Engineer: The target is an archaeal lipoate-protein ligase: MTTKVETNGGRNSAMTNGGRTLLSADYKAPGGKLLRVRLRETGGRIESAKISGDFFLIPEDSLAKLEMMLEDVPLKEEELKLLVDRFFRGTSAQGLGVTPDDFVKAILAAKPGESGF

The starting minibinder is: QNIKELAKKELEKFIKRNKLSGKKRRKAERLFRELLRFLIAKGLSPEQAIRAVVRYFNRNFFRHFEEIDDDLLD

Computed backbone of the complex, before any changes:
Amino acid sequence: MTTKVETNGGRNSAMTNGGRTLLSADYKAPGGKLLRVRLRETGGRIESAKISGDFFLIPEDSLAKLEMMLEDVPLKEEELKLLVDRFFRGTSAQGLGVTPDDFVKAILAAKPGESGF
Amino acid sequence: QNIKELAKKELEKFIKRNKLSGKKRRKAERLFRELLRFLIAKGLSPEQAIRAVVRYFNRNFFRHFEEIDDDLLD
């Protein structure tokens, strides 16, 4: 079953196949950078994540580390806030043009509307 | 050595190696300059900052165009 939804802050989509949901969204941060999020989600948890856009996250391998840490995290605001906070406090990662909150909001933008997820 | 000349040389090498033109070239020029300024402001020496931008670009530059409409990046 394939389901597409629209959310505030940009375009998103959702496609469900065999209990796995493919979610995506484009989120425009207040600082003007675009964050694109693509998630594979199963049972309310992130199975895998890919984040792209015209922001910088340094050092150069930081984004891959964040993507790895997102695995098996519940797709919920409070859980994402804790995860993202832990990532930035536990590494030397620094964003240019984006804040830690921008990542939380971008990931949540891929979540289907209030009634579903 | 003139740091502007070194930065220009490294950016031009990246542009040639990846055959960038048009919007991609302009994006590379803008992003290179932006990240370079940021790294220098963080305290890296100009030479360290240029090398860091090159490493970042080699790993991440094409994420800016991967499955993203150019209109969304502007």
């Amino acid at each position: 079953m394939t389901t597409k939804v629209e959310t505030n802050g940009g375009r998103n989509s959702a496609m469900t196949n065999g209990g796995r949901t493919l979610l995506s969204a484009d989120y425009k941060a207040p600082g003007g950078k675009l964050l694109r999020v693509r998630l594979r989600e199963t049972g309310g948890r992130i199975e895998s994540a890919k984040i792209s856009g015209d922001f910088f996250l340094i050092p150069e391998d930081s984004l891959a580390k964040l993507e790895m840490m997102l695995e098996d995290v519940p797709l919920k605001e409070e859980e994402l806030k804790l995860l993202v906070d832990r990532f930035f406090r536990g590494t030397s990662a620094q964003g240019l043009g984006v804040t830690p909150d921008d990542f939380v909001k971008a990931i949540l933008a891929a979540k289907p509307g209030e009634s579903g997820f | 050595q003139n740091i502007k000349e070194l930065a220009k040389k490294e950016l031009e090498k990246f542009i040639k190696r990846n055959k960038l033109s048009g919007k991609k070239r302009r994006k590379a020029e803008r992003l290179f300059r932006e990240l370079l300024r940021f790294l220098i402001a963080k305290g890296l020496s100009p030479e360290q900052a240029i090398r860091a931008v090159v490493r970042y670009f080699n790993r991440n530059f094409f994420r800016h165009f991967e499955e993203i409409d150019d209109d969304l990046l502007d």

Analyst: All structures and binding changes discussed here are computed predictions, not experimental observations.

Engineer: Does the binder mutant R59A+D69P count as stronger, weaker or unchanged?

Analyst: Stronger, by prediction. In the binder's helix 3, A59 still rests against target E60, so that contact doesn't need arginine's length. In the binder's tail loop, P69 packs against target R36, which D69 only grazed, although binder L73 loses target D54. Proline may steady the loop, but either substitution could account for the gain. Both carry forward.

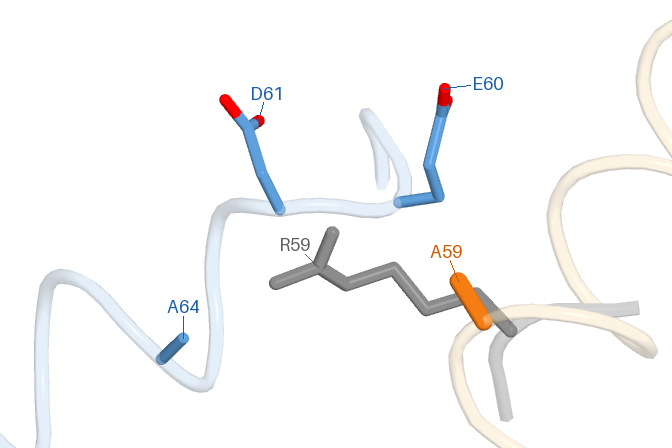
Binder R59A, with the old side chain gray, the new one orange, and target E60, D61 and A64 blue. Throughout, dashed lines are the polar contacts of just the one model drawn; a bond that most other predictions lack is treated as absent in the text.

Engineer: Which binds more tightly, L35Y+Y56F or the best design so far?

Analyst: The best design so far, by a wide predicted margin. Binder Y56 lies against target F56, L57, I58 and E60 and hydrogen-bonds to the L57 backbone. Phenylalanine lacks the hydroxyl and keeps only target F56. In helix 2, binder Y35 adds hydrogen bonds to the target backbone at D54, F55 and F56, but these evidently don't rescue the pair.

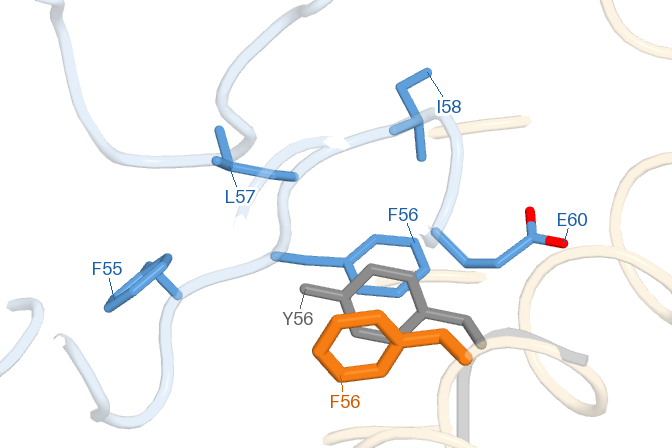
Binder Y56F beside target F55, F56, L57, I58 and E60.

Engineer: Tell me whether Y56L affects binding.

Analyst: It seems to: predicted binding weakens. Leucine still touches target F56, I58 and E60, but neither packs against target L57 nor bonds to its backbone. This suggests that a hydrophobic side chain does only part of the job, and that tyrosine's reach and hydroxyl matter.

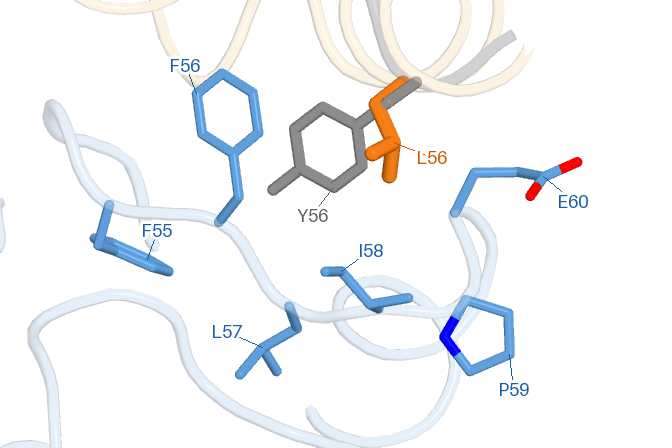
Binder Y56L beside target F55, F56, L57, I58, P59 and E60.

Engineer: Is binding impaired by H64Y?

Analyst: No, it's predicted to be preserved. Binder H64, in helix 3, sits against target F55 and L63. Tyrosine instead meets target G53, D54 and F56 and hydrogen-bonds to the F55 backbone, while the binder shifts position. It looks like an even trade, so H64 stays.

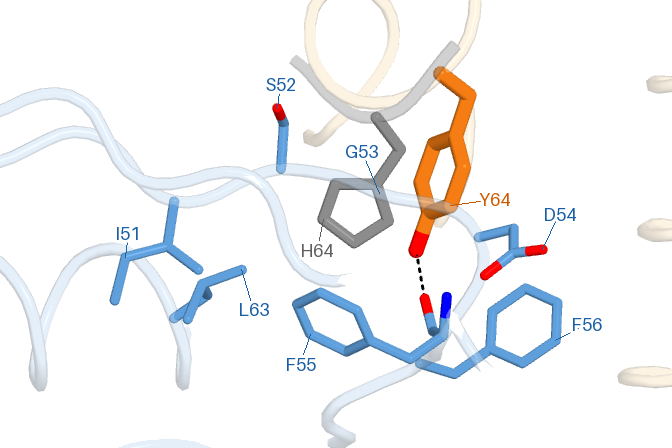
Binder H64Y near target G53, D54, F55, F56 and L63.

Engineer: How would you class L31Y+L35F: stronger, weaker or no change?

Analyst: Weaker, as modelled. Both leucines in the binder's helix 2 press on target F56. The aromatic replacements keep that contact, with Y31 also reaching target D54 and F35 reaching target I58, but binder F38 loses I58. The rings may crowd this patch, though their separate effects are unknown.

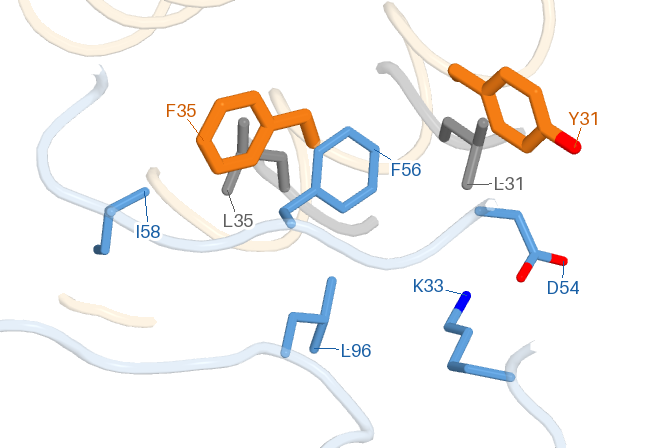
Binder L31Y+L35F with target K33, D54, F56, I58 and L96.

Engineer: Compare L72I with the best design so far. Which holds the target more tightly?

Analyst: The best design so far is predicted to. Neither residue at this binder loop position makes a lasting target contact here. The binder shifts, its R63 and H64 gaining hydrogen bonds to the target backbone while its F38 leaves target I58. The contacts don't clearly explain the decline.

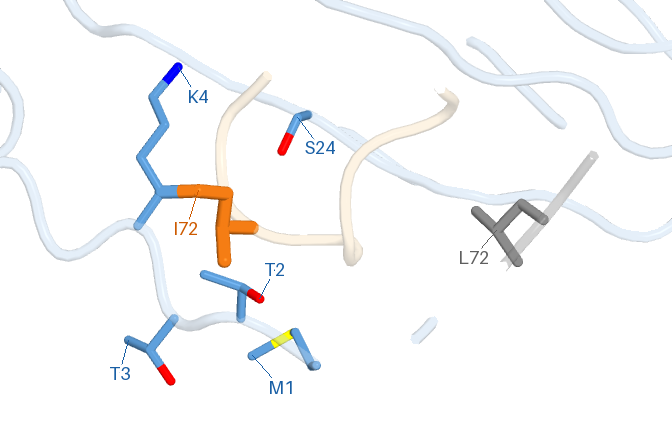
Binder L72I, with the old binder overlaid on the new pose, near target M1, T2, T3, K4 and S24.

Engineer: Does L35I make a difference to binding?

Analyst: It seems to: computed binding weakens sharply. Isoleucine touches target F56 just as leucine does, but neighbouring binder E34 loses its contact with that ring. Branching closer to the backbone may fit poorly in this helix, although the contacts alone don't account for so large a drop.

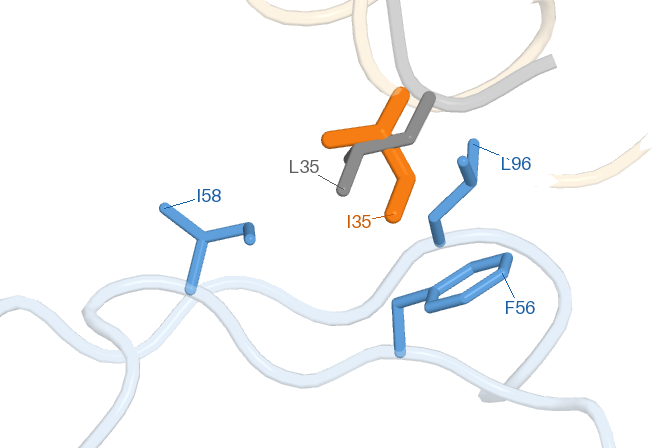
Binder L35I facing target F56, I58 and L96.

Engineer: Does P69W impair binding?

Analyst: No, modelled binding is about the same. Binder P69 leans on target R36, whereas tryptophan finds no stable partner. Salt bridges appear from binder E67 to target K50 and from binder D71 to target R36, though D71 also nears the like charge of target D26. These changes may cancel out, and P69 stays.

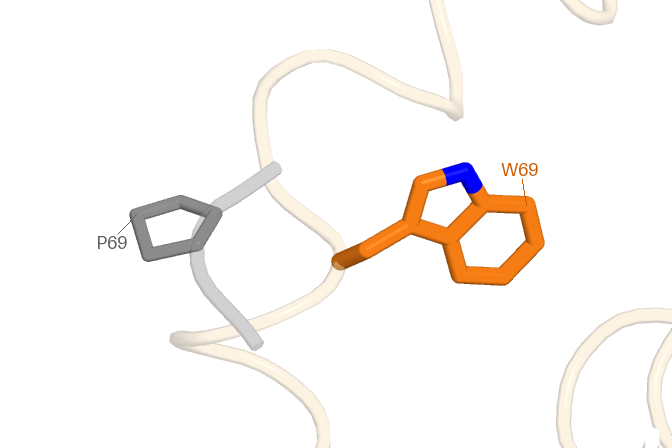
Binder P69W, with the old binder overlaid on the new pose and no target residue close enough to draw.

Engineer: Sort E34D for me: stronger, weaker or no change?

Analyst: A weaker binder, by prediction. Binder E34, in helix 2, forms a salt bridge with target K33 and packs against target F56 and L96. Aspartate retains only F56. The charge is the same, so the shorter reach is the likely cause.

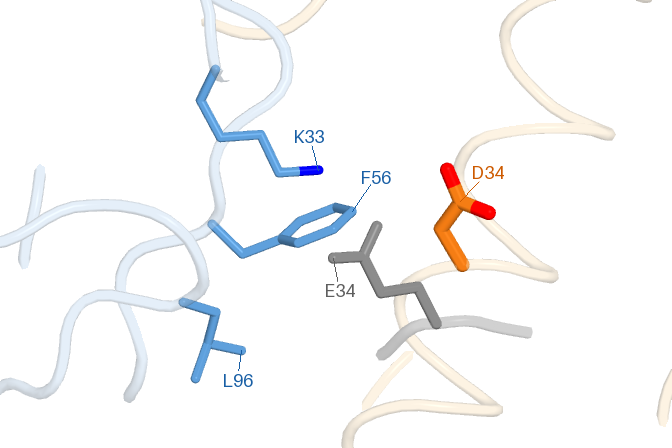
Binder E34D with target K33, F56 and L96.

Engineer: Between Y56G+D71S and the best design so far, which is the tighter binder?

Analyst: The best design so far, and the predicted gap is large. Glycine gives up binder Y56's packing and its hydrogen bond to target L57, and only brushes target F56 and E60. It may also loosen helix 3. Binder loop position 71 has no persistent contact either way, so Y56G is the likelier cause, though it isn't tested alone.

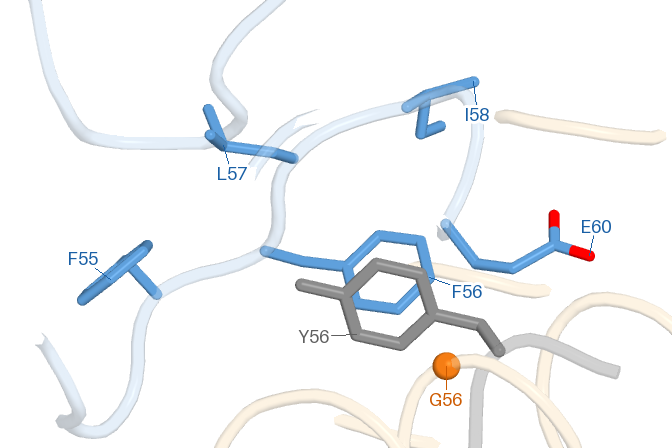
Binder Y56G beside target F55, F56, L57, I58 and E60.

Engineer: Tell me whether H64Q changes binding.

Analyst: It seems to: predicted binding improves. Glutamine keeps histidine's contacts with target F55 and L63 and adds target S52. Its side chain hydrogen-bonds to the backbone of target G53 and F55, and its own backbone bonds to that of G53. A flexible amide appears well suited to this exposed stretch of main chain. Although binder F38 loses target I58, H64Q joins the best design so far.

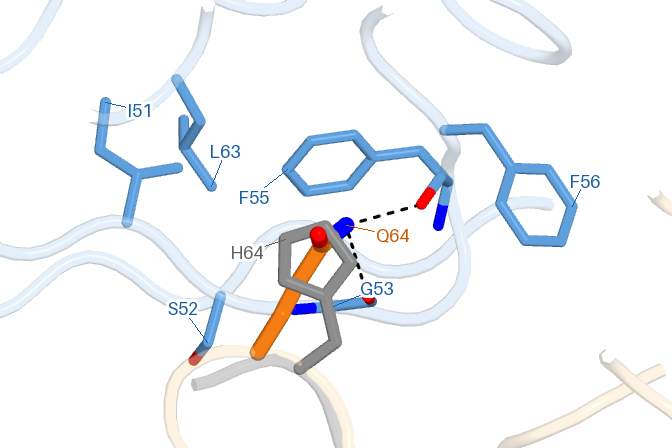
Binder H64Q among target I51, S52, G53, F55, F56 and L63.

Engineer: Is binding impaired by Q64N?

Analyst: Yes, severely, in the prediction. Only the backbone-to-backbone bond with target G53 survives. The side-chain hydrogen bonds disappear, along with the packing against target S52, F55 and L63. Asparagine offers the same amide on a chain one carbon shorter, which suggests that exact placement is crucial.

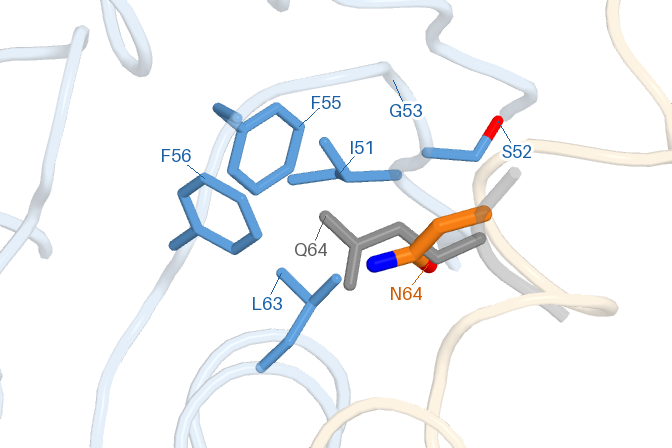
Binder Q64N among target I51, S52, G53, F55, F56 and L63.

Engineer: Where does L35Y+N60W fall: stronger, weaker or unchanged?

Analyst: Much weaker, as computed. Binder Y35 keeps target F56, adds L96 and bonds to the backbone of target D54 and F55. In helix 3, binder W60 trades asparagine's hydrogen bond to the target E60 backbone for packing against target L63 and A64. The binder shifts, and its Y56 loses hold of target L57. Added bulk may displace existing contacts, but neither substitution can be singled out.

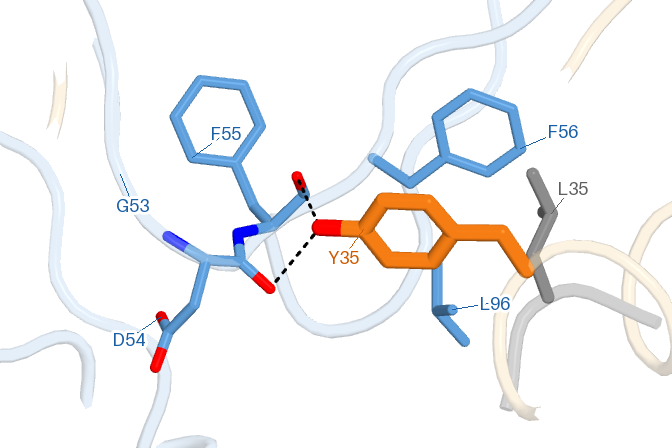
Binder L35Y with target G53, D54, F55, F56 and L96.

Engineer: Compare E66A with the best design so far. Which binds more tightly?

Analyst: The E66A mutant, according to the prediction. Neither glutamate nor alanine at this position in the binder's helix 3 touches the target consistently. Elsewhere, binder F38 gains target F56 and binder L73 gains target L34, while binder E67 loses a backbone hydrogen bond to target R36. Alanine may stabilize the helix, but the contacts give no direct explanation. E66A carries forward.

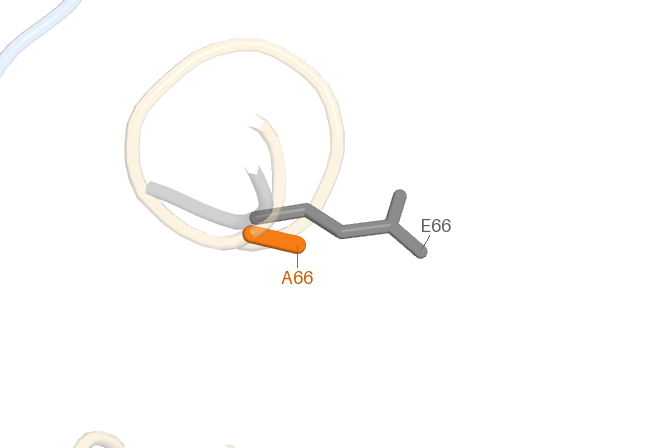
Binder E66A, with no target residue near enough to draw.

Engineer: Does R63W+Q64S affect binding?

Analyst: It seems to: modelled binding falls steeply. In helix 3, binder W63 keeps target L63 and adds target K50, I51 and S52, but forfeits arginine's salt bridge with target E67. Binder S64 touches only target S52, without glutamine's hydrogen bonds, and binder F65 loses target G53 and D54. This fits the need for reach suggested by Q64N, though the missing salt bridge may contribute too.

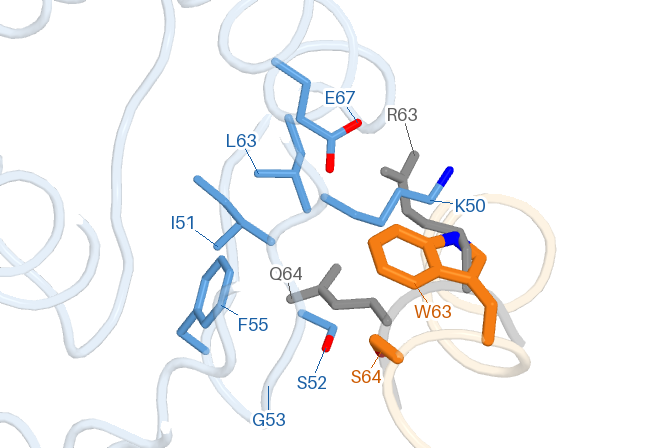
Binder R63W+Q64S with target K50, I51, S52, G53, F55, L63 and E67.

Engineer: Does binding suffer with Q64L+P69Y?

Analyst: Yes, it's predicted to be impaired. Binder L64 has no side-chain amide and merely skims target G53 and F55, where glutamine made hydrogen bonds. Binder Y69 loses proline's faint contact with target R36, and the binder shifts. Since tryptophan was tolerated at 69 earlier, Q64L is the more plausible cause, though that remains an inference.

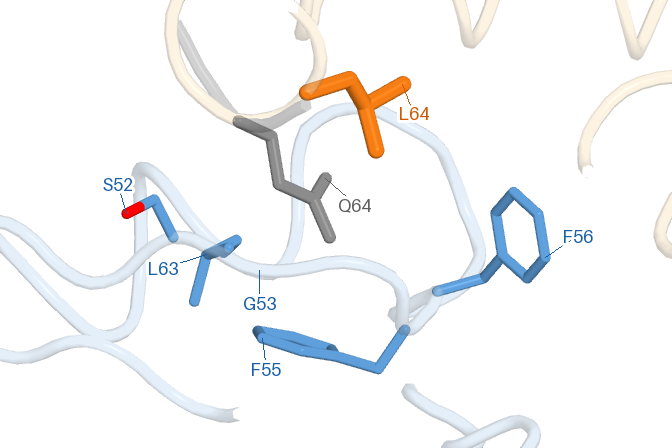
Binder Q64L near target S52, G53, F55, F56 and L63.

Engineer: Is L35W a stronger binder, a weaker one, or no different?

Analyst: A far weaker one, by prediction. Tryptophan keeps leucine's contact with target F56 and adds target K33, F55 and L96. However, binder L31, E34 and F38 all lose F56. The large ring probably pushes its neighbours off the residue they share.

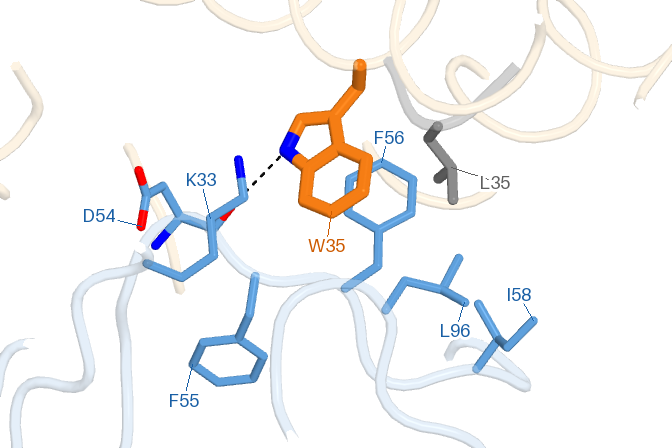
Binder L35W with target K33, D54, F55, F56, I58 and L96.

Engineer: Which design is best overall?

Analyst: The one carrying R59A+H64Q+E66A+D69P. It is predicted to bind far better than the starting design, and its interface is modelled with confidence: QNIKELAKKELEKFIKRNKLSGKKRRKAERLFRELLRFLIAKGLSPEQAIRAVVRYFNANFFRQFAEIPDDLLD

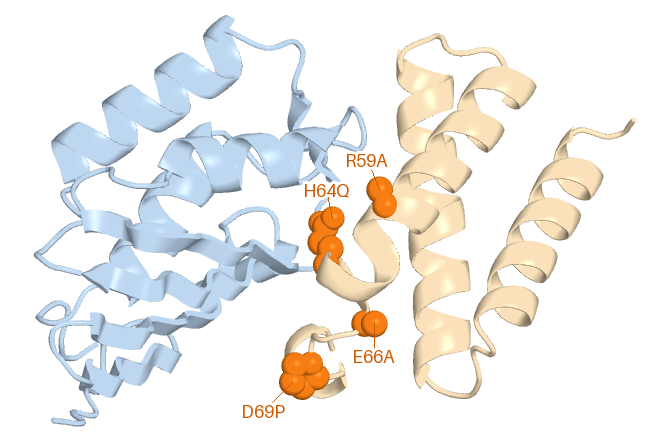
The whole final complex, with the target pale blue, the binder pale orange, and side chains that differ from the start as orange spheres.

Engineer: What does this target want from a binder?

Analyst: The predictions favor a snug hydrophobic fit around target F56, supplied by binder L31, L35, F38, Y56 and F65. At binder position 35 they prefer leucine: isoleucine and tryptophan each fare far worse, and every pair containing phenylalanine or tyrosine there also loses ground.

They also favor polar groups with enough reach. On the binder, that means tyrosine at 56 for the backbone of target L57, glutamine at 64 for the backbone of target G53 and F55, and glutamate at 34 for target K33. Salt bridges from binder R55 to target E60 and from binder R63 to target E67 round out the modelled interface, though neither is tested alone. Alanine is favored at binder position 66, as are A59 and P69 taken together.

The predictions argue against shortening binder residues 34, 56 or 64, or removing their polar groups. They also discourage extra bulk beside target F56, where a larger side chain can gain contacts of its own while costing its neighbours theirs.